Q: The target is the bacterial chemotaxis protein CheY, from Burkholderiaceae: MRKKLLLADDDANATAAVAVFFESHNFEVRTATDGITALRWFSTWQPDAAMLDIDMPRANGYEVARHVRRTESLGKRTLLVAITGEMPPHEVAAKCYQAGFDLHVAKPADVKALAEFVIQGITR

The starting design is a nanobody: EVQLLESGGGEVQPGGSLRLSCAASGFTFSDYAMSWYRQAPGKQREWVSVISKDGDPSYAESVKGRFTISRDNAKNTLYLQMSSLRAEDTAVYYCARLQDYGGIYRMDSWGQGTLVTVKP

Backbone model:
């Protein structure tokens, strides 16, 4: 079965290259432009991995990650990737870990390197 | 093998001070940002402070002005100087290494922790 990837960013153009890349690697990809829509996909579609922009309206990426970790079933752990341009990167990465993210990616993202981490993280 | 070993925890009265150390081995310490986290019983792990490989520190608001993070690259050691300690600072303190692979960041290595108890 194809792996499911959620891309959540309030700028649809920011996700275009990432979506094309993962679709070419046999992922089913869905998008959200705000945190509440992202949470709906978590409950109804149950992605294997999600890439969340921190600065989303209605619920920011930190709020989404905390909710996912609080509500997901025992024995299931969605791979959560934070994507943001906030600085400095080492402080942002530390905050992302605290919120429940597995990875933090500074914008602009190296899509090929990110795909390697995502595929490794969900095929285990 | 990456190893991180915290020490320096103990009991202290409110307003007191402690210095925590994290001895690092198995990697080139000077190439990595390093961080402190803490976990109180029954609570989630909380970020405390991080220091870049170039020595630039950042702090959580709850500890800013009271805690100082530092590193000694010659001794492969990370430090946390804690002052003006409060009961709410009671926790197990953990050292962590931040991996940076081309702008992709992960806390990829952790120590076993050292207990800090601030008496009520």
């Amino acid at each position: 079965m194809r792996k499911k990837l959620l891309l959540a960013d309030d700028d649809a153009n920011a996700t275009a290259a990432v979506a094309v890349f993962f679709e070419s690697h046999n992922f089913e990809v869905r998008t959200a432009t705000d945190g509440i829509t992202a949470l709906r996909w978590f409950s109804t579609w149950q992605p294997d991995a999600a890439m969340l922009d921190i600065d989303m309206p209605r619920a920011n990426g930190y709020e989404v990650a905390r909710h996912v970790r609080r509500t997901e079933s025992l024995g299931k752990r969605t791979l959560l990737v934070a994507i943001t341009g906030e600085m400095p990167p080492h402080e942002v990465a530390a905050k992302c870990y605290q919120a429940g993210f597995d990875l933090h990616v500074a914008k602009p993202a190296d899509v090929k390197a990110l795909a390697e981490f995502v595929i490794q993280g969900i095929t285990r | 093998e990456v190893q991180l070993l915290e020490s320096g925890g103990g009991e202290v009265q409110p307003g007191g001070s402690l210095r925590l150390s994290c001895a690092a081995s198995g990697f080139t310490f000077s190439d990595y940002a390093m961080s402190w986290y803490r976990q109180a019983p029954g609570k989630q792990r909380e970020w405390v402070s991080v220091i870049s490989k170039d020595g630039d520190p950042s702090y959580a608001e709850s500890v800013k002005g009271r805690f100082t993070i530092s590193r000694d690259n010659a001794k492969n050691t990370l430090y946390l100087q804690m002052s003006s300690l409060r009961a709410e600072d009671t926790a197990v303190y953990y050292c962590a290494r931040l991996q940076d692979y081309g702008g992709i960041y992960r806390m990829d290595s952790w120590g076993q922790g050292t207990l800090v108890t601030v008496k009520p």

How does it sit on the target?

A: With each chain numbered sequentially, the nanobody's CDR3 pairs with a CheY strand through backbone hydrogen bonds and reaches the neighboring helices. Its CDR2 and framework residues Tyr37, Trp47 and Trp110 cover the CheY helix spanning Pro89 to Gln98. All structures and outcomes here are computed, so they are plausible but unconfirmed by measurement.

Q: With that as the template, what about asparagine in place of Asp56 and valine in place of Tyr105?

A: Asp56 grazes CheY His90, while Tyr105 rests against CheY Pro89, Ala93 and His104, sharing a backbone hydrogen bond with that histidine. The variant is expected to be a far weaker binder. It has no reliable pose, and the two mutations' effects cannot be separated.

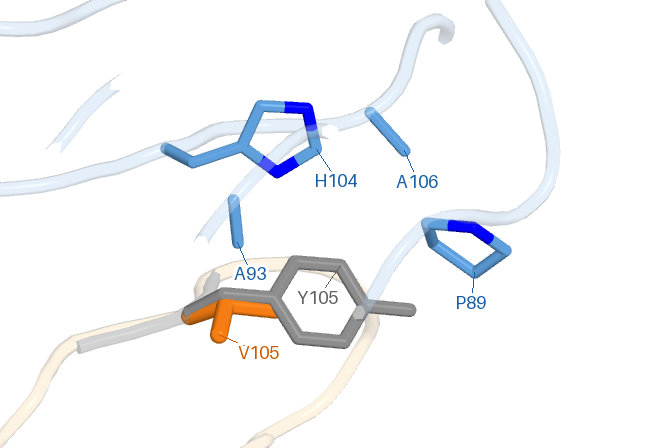
Valine (orange) in place of Tyr105 (gray), with CheY Pro89, Ala93 and His104 in blue. Throughout, dashed lines are the polar contacts of just the one model drawn; the text goes by what most predictions agree on, which may be fewer bonds.

Q: And threonine in place of Ile104?

A: Ile104 nestles among CheY Val105, Ala113, Leu114 and Phe117. This step comes out behind in the prediction. Its placement is uncertain, but a hydroxyl probably suits that greasy patch poorly.

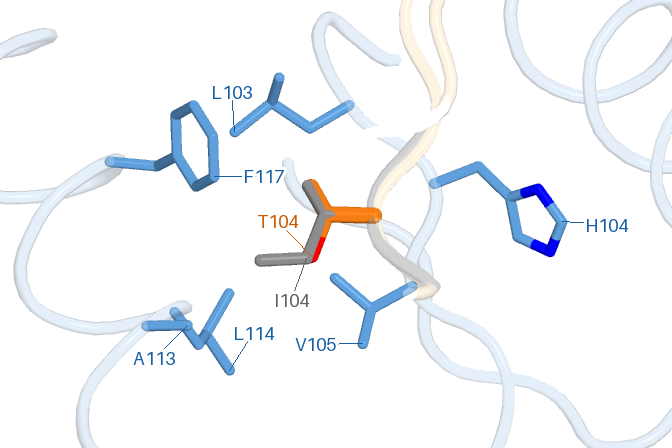
Threonine in place of Ile104, near CheY Val105, Ala113, Leu114 and Phe117.

Q: What about valine in place of Ile104?

A: Starting from the same isoleucine contacts, the prediction is about level. Valine loses CheY Leu114 but meets CheY Leu103. Since it resembles threonine in shape, nonpolar character seems to matter more than exact size.

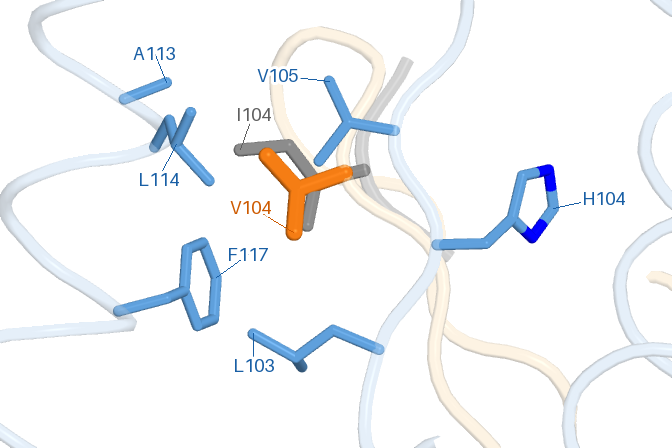
Valine in place of Ile104, near CheY Leu103, Val105, Ala113 and Phe117.

Q: How does alanine in place of Tyr105 fare?

A: It removes the ring lying against CheY Pro89, Ala93 and His104, and is expected to give a weaker binder. The backbone hydrogen bond survives without that packing, suggesting that the side chain contributes too.

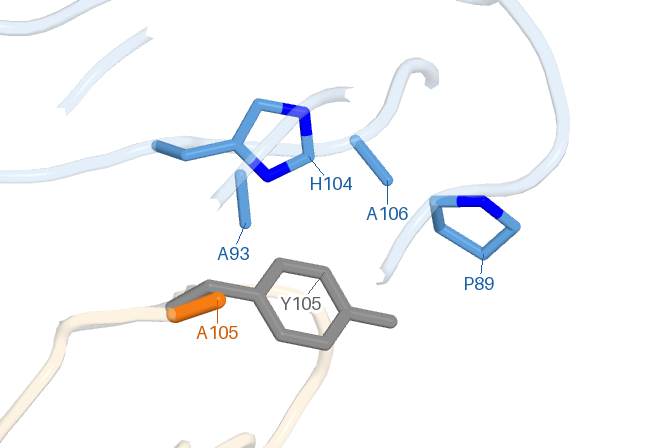
Alanine in place of Tyr105, beside CheY Pro89, Ala93 and His104.

Q: And leucine in place of Gln99?

A: Gln99, in CDR3, only brushes CheY Phe117. The mutation comes out ahead in the prediction and enters the template. Leucine settles against that ring, and the hydrophobic contact probably outweighs losses elsewhere, including the nanobody's Tyr37 hydrogen bond.

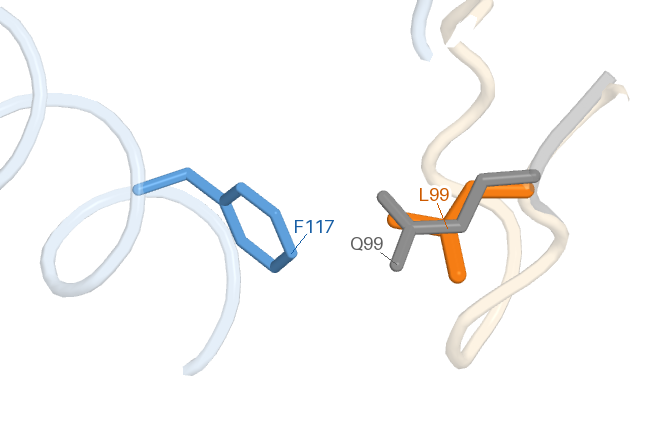
Leucine in place of Gln99, beside CheY Phe117.

Q: What about glycine in place of both Ser52 and Leu98?

A: Both touch CheY His90, and Leu98 also meets CheY Ala93. A much weaker binder is expected, with no dependable pose. Stripped side chains and looser loops could explain it, though neither mutation can be singled out.

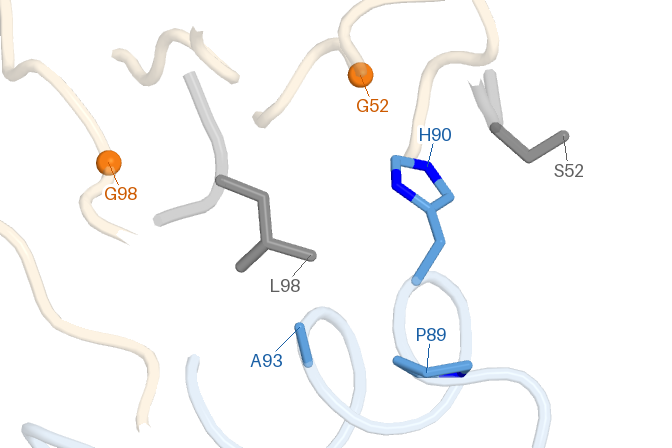
Glycine in place of Ser52 and Leu98, near CheY Pro89, His90 and Ala93.

Q: And threonine in place of Ser52, with arginine in place of Tyr105?

A: In this template, Ser52 contacts CheY His90, and Tyr105 contacts CheY Pro89 and His104. The pair comes out ahead in the prediction, and both carry forward. Threonine keeps serine's contact, while arginine keeps tyrosine's, reaches CheY Ala93 and adds a hydrogen bond to CheY His104. Elsewhere, the nanobody's Tyr37 regains its hydrogen bond and its Leu99 slips off CheY Phe117. Arginine's long stem and polar tip may help, but this step cannot assign credit.

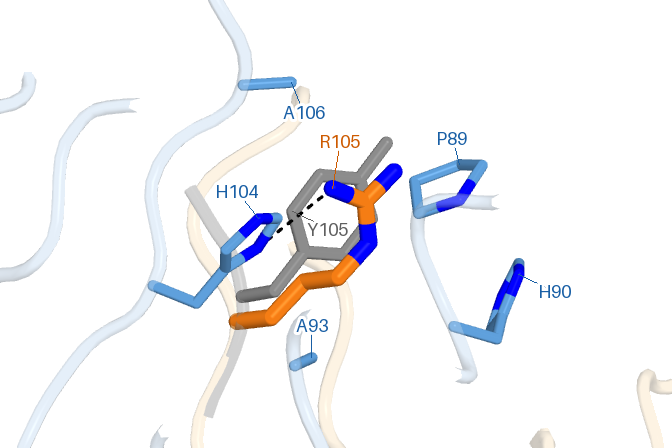
Arginine in place of Tyr105, beside CheY Pro89, Ala93 and His104.

Q: What happens with arginine in place of Gly102 and tyrosine in place of Arg105?

A: Gly102 has no lasting contact, while Arg105 has those just described. The prediction is essentially unchanged, so the template stays. Arg102 forms a salt bridge with CheY Asp110 and touches CheY Ala113, while tyrosine lacks the extra hydrogen bond to CheY His104. A gain and a loss may cancel.

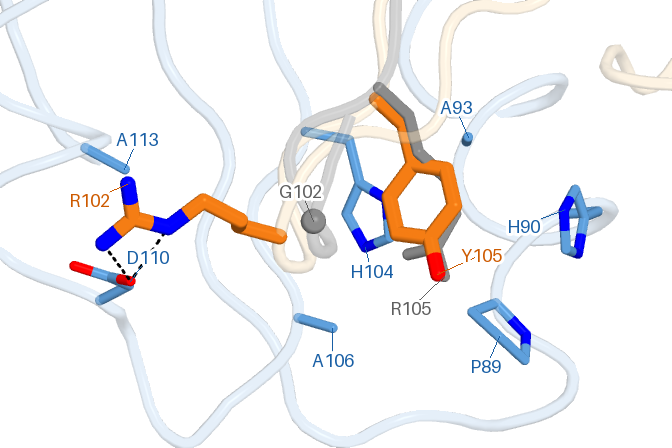
Arginine in place of Gly102 and tyrosine in place of Arg105, with CheY Pro89, His104, Asp110 and Ala113.

Q: And arginine in place of Gly102 alone?

A: Replacing only that unengaged glycine is expected to give a stronger binder, which becomes the template. Arginine again reaches CheY Asp110 and Ala113, so charge pairing probably helps. The only difference from the previous variant is at nanobody position 105, implying that arginine beats tyrosine there.

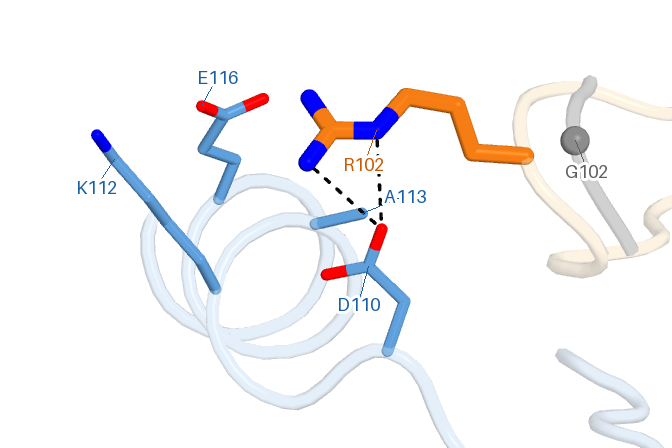
Arginine in place of Gly102, near CheY Asp110 and Ala113.

Q: What about isoleucine in place of Gly103?

A: Gly103 skims the CheY strand from His104 to Ala106. This step comes out far behind in the prediction, without a trustworthy pose. A branched side chain may crowd the strand or prevent a bend that glycine allows.

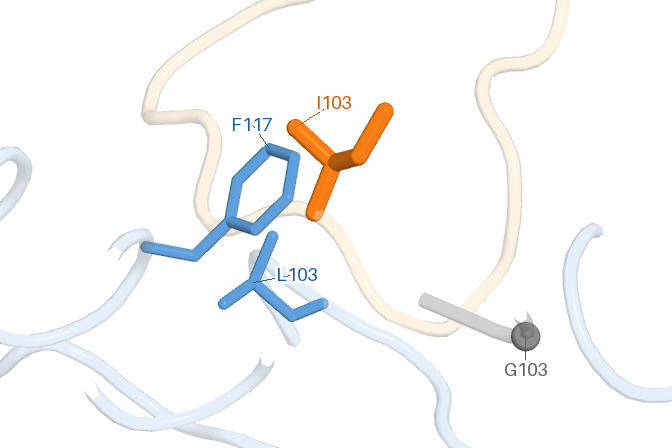
Isoleucine in place of Gly103, laid onto the template's pose, with CheY Leu103 and Phe117.

Q: And tyrosine in place of Arg105, with isoleucine in place of Met107?

A: Arg105 hydrogen-bonds to CheY His104, and Met107 lies against CheY Ala94 and Tyr97. The result is expected to be a far weaker binder. Tyrosine still packs and pairs its backbone but loses the extra bond, and isoleucine misses CheY Ala94. Tyrosine seemed less costly earlier, so replacing flexible methionine probably adds to the loss.

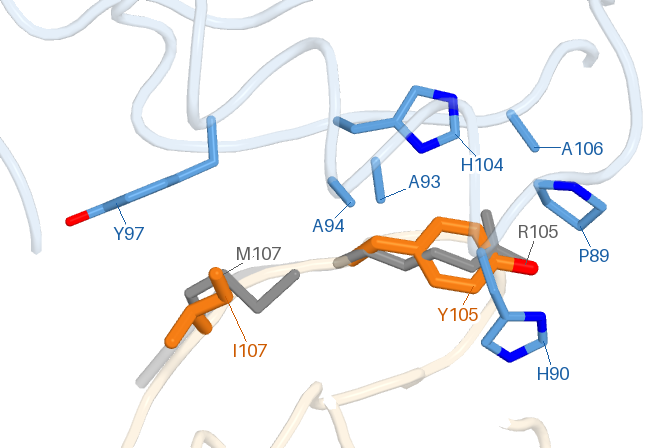
Tyrosine in place of Arg105 and isoleucine in place of Met107, with CheY Ala94, Tyr97 and His104.

Q: How about lysine in place of Val50 and asparagine in place of Arg106?

A: Val50 touches CheY His90, and Arg106 leans on CheY Leu103. The prediction puts the pair far behind and leaves its placement unresolved. Burying lysine's charge, shortening the arginine, or both could be responsible.

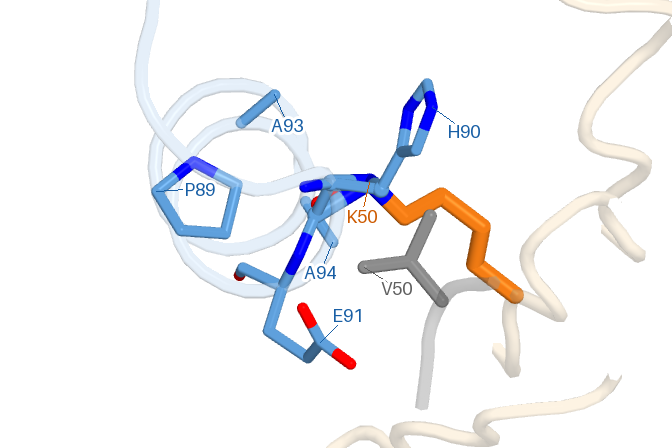
Lysine in place of Val50, near CheY His90, Glu91 and Ala94.

Q: And tyrosine in place of Arg106?

A: This swaps the side chain resting on CheY Leu103, and a weaker binder is expected. Tyrosine keeps that contact and adds CheY Phe117, but the nanobody shifts and its Tyr37 leaves CheY Ala94 and Tyr97. Accommodating the ring may cost the framework its hold.

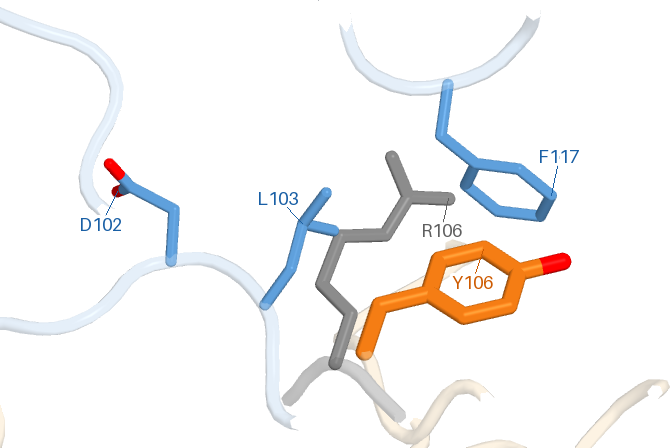
Tyrosine in place of Arg106, near CheY Asp102, Leu103 and Phe117.

Q: What if valine in place of Thr52 accompanies tyrosine in place of Arg106?

A: Thr52 sits against CheY His90, and Arg106 against CheY Leu103. This step also comes out behind in the prediction. Valine preserves threonine's contact, but the nanobody again shifts and loses those Tyr37 contacts, so tyrosine is the likelier cause.

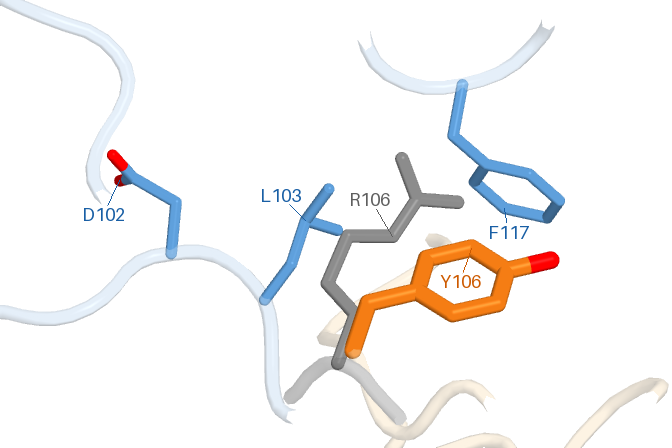
Tyrosine in place of Arg106 in the double mutant, with CheY Asp102, Leu103 and Phe117.

Q: And methionine in place of Ile104?

A: Ile104 now touches CheY Leu103, Val105, Ala113, Leu114 and Phe117. Predicted binding is about the same, and isoleucine stays. Methionine reaches all but the phenylalanine, consistent with a patch that accepts several nonpolar shapes.

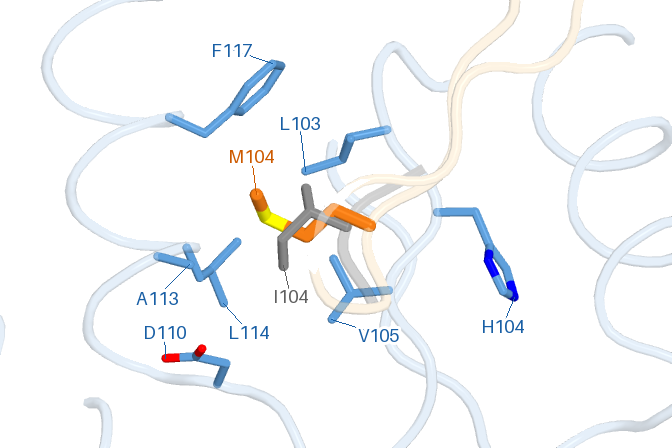
Methionine in place of Ile104, among CheY Leu103, Val105, Ala113, Leu114 and Phe117.

Q: What about aspartate in place of Arg106?

A: This reverses the charge of the residue against CheY Leu103, and comes out far behind in the prediction. Aspartate keeps that contact, adding a salt bridge with CheY Arg124 and a hydrogen bond from its backbone to CheY Tyr97. Those gains do not explain the result. Repulsion from nearby CheY Asp102 may contribute, as may losses elsewhere, including the nanobody's Ser58 hydrogen bond to CheY Glu91.

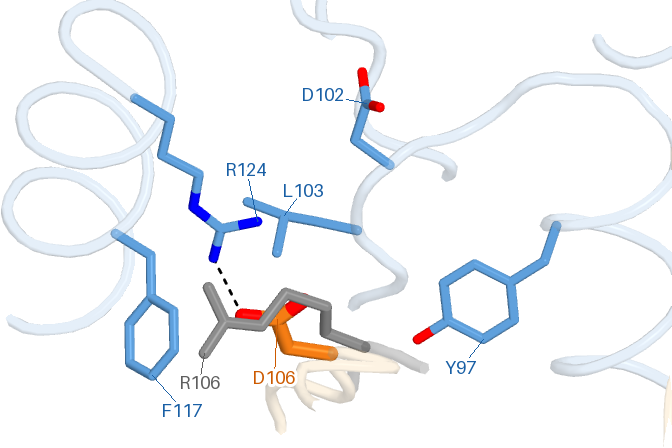
Aspartate in place of Arg106, with CheY Tyr97, Asp102, Leu103 and Arg124.

Q: Which design is best overall?

A: The template carrying Thr52, Leu99, Arg102 and Arg105, which has a confidently modelled interface and is expected to be a far stronger binder than the start: EVQLLESGGGEVQPGGSLRLSCAASGFTFSDYAMSWYRQAPGKQREWVSVITKDGDPSYAESVKGRFTISRDNAKNTLYLQMSSLRAEDTAVYYCARLLDYRGIRRMDSWGQGTLVTVKP

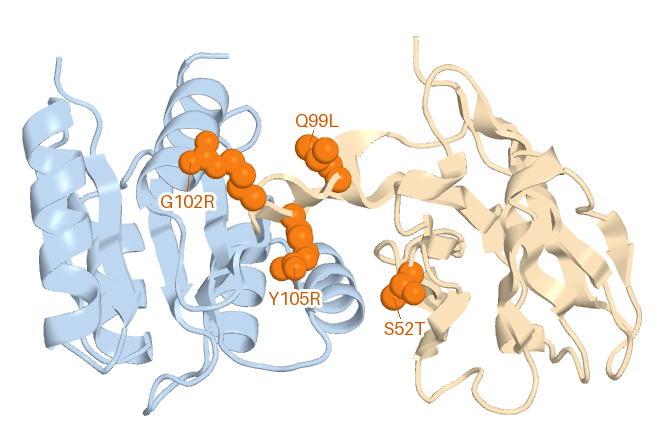
The final complex, with CheY pale blue, the nanobody pale orange and the side chains that differ from the start as orange spheres.

Q: What does this target want from a binder?

A: The predictions favor a CDR3 lying along CheY's strand, with a nonpolar side chain at nanobody position 104 and arginines at 102 and 105 to engage CheY Asp110 and His104. They prefer leucine to glutamine at 99, although its contact with CheY Phe117 does not persist. The nanobody's aromatic Tyr37, Trp47 and Trp110, with Val50, Thr52, Ser58, Leu98 and Met107, carry the interface along the helix.

On the nanobody, they disfavor bulk at 103, polar threonine at 104, a very short side chain at 105, and tyrosine or aspartate in place of Arg106. Its Val50, Leu98 and Met107 also look worth keeping, though that evidence comes only from paired mutations.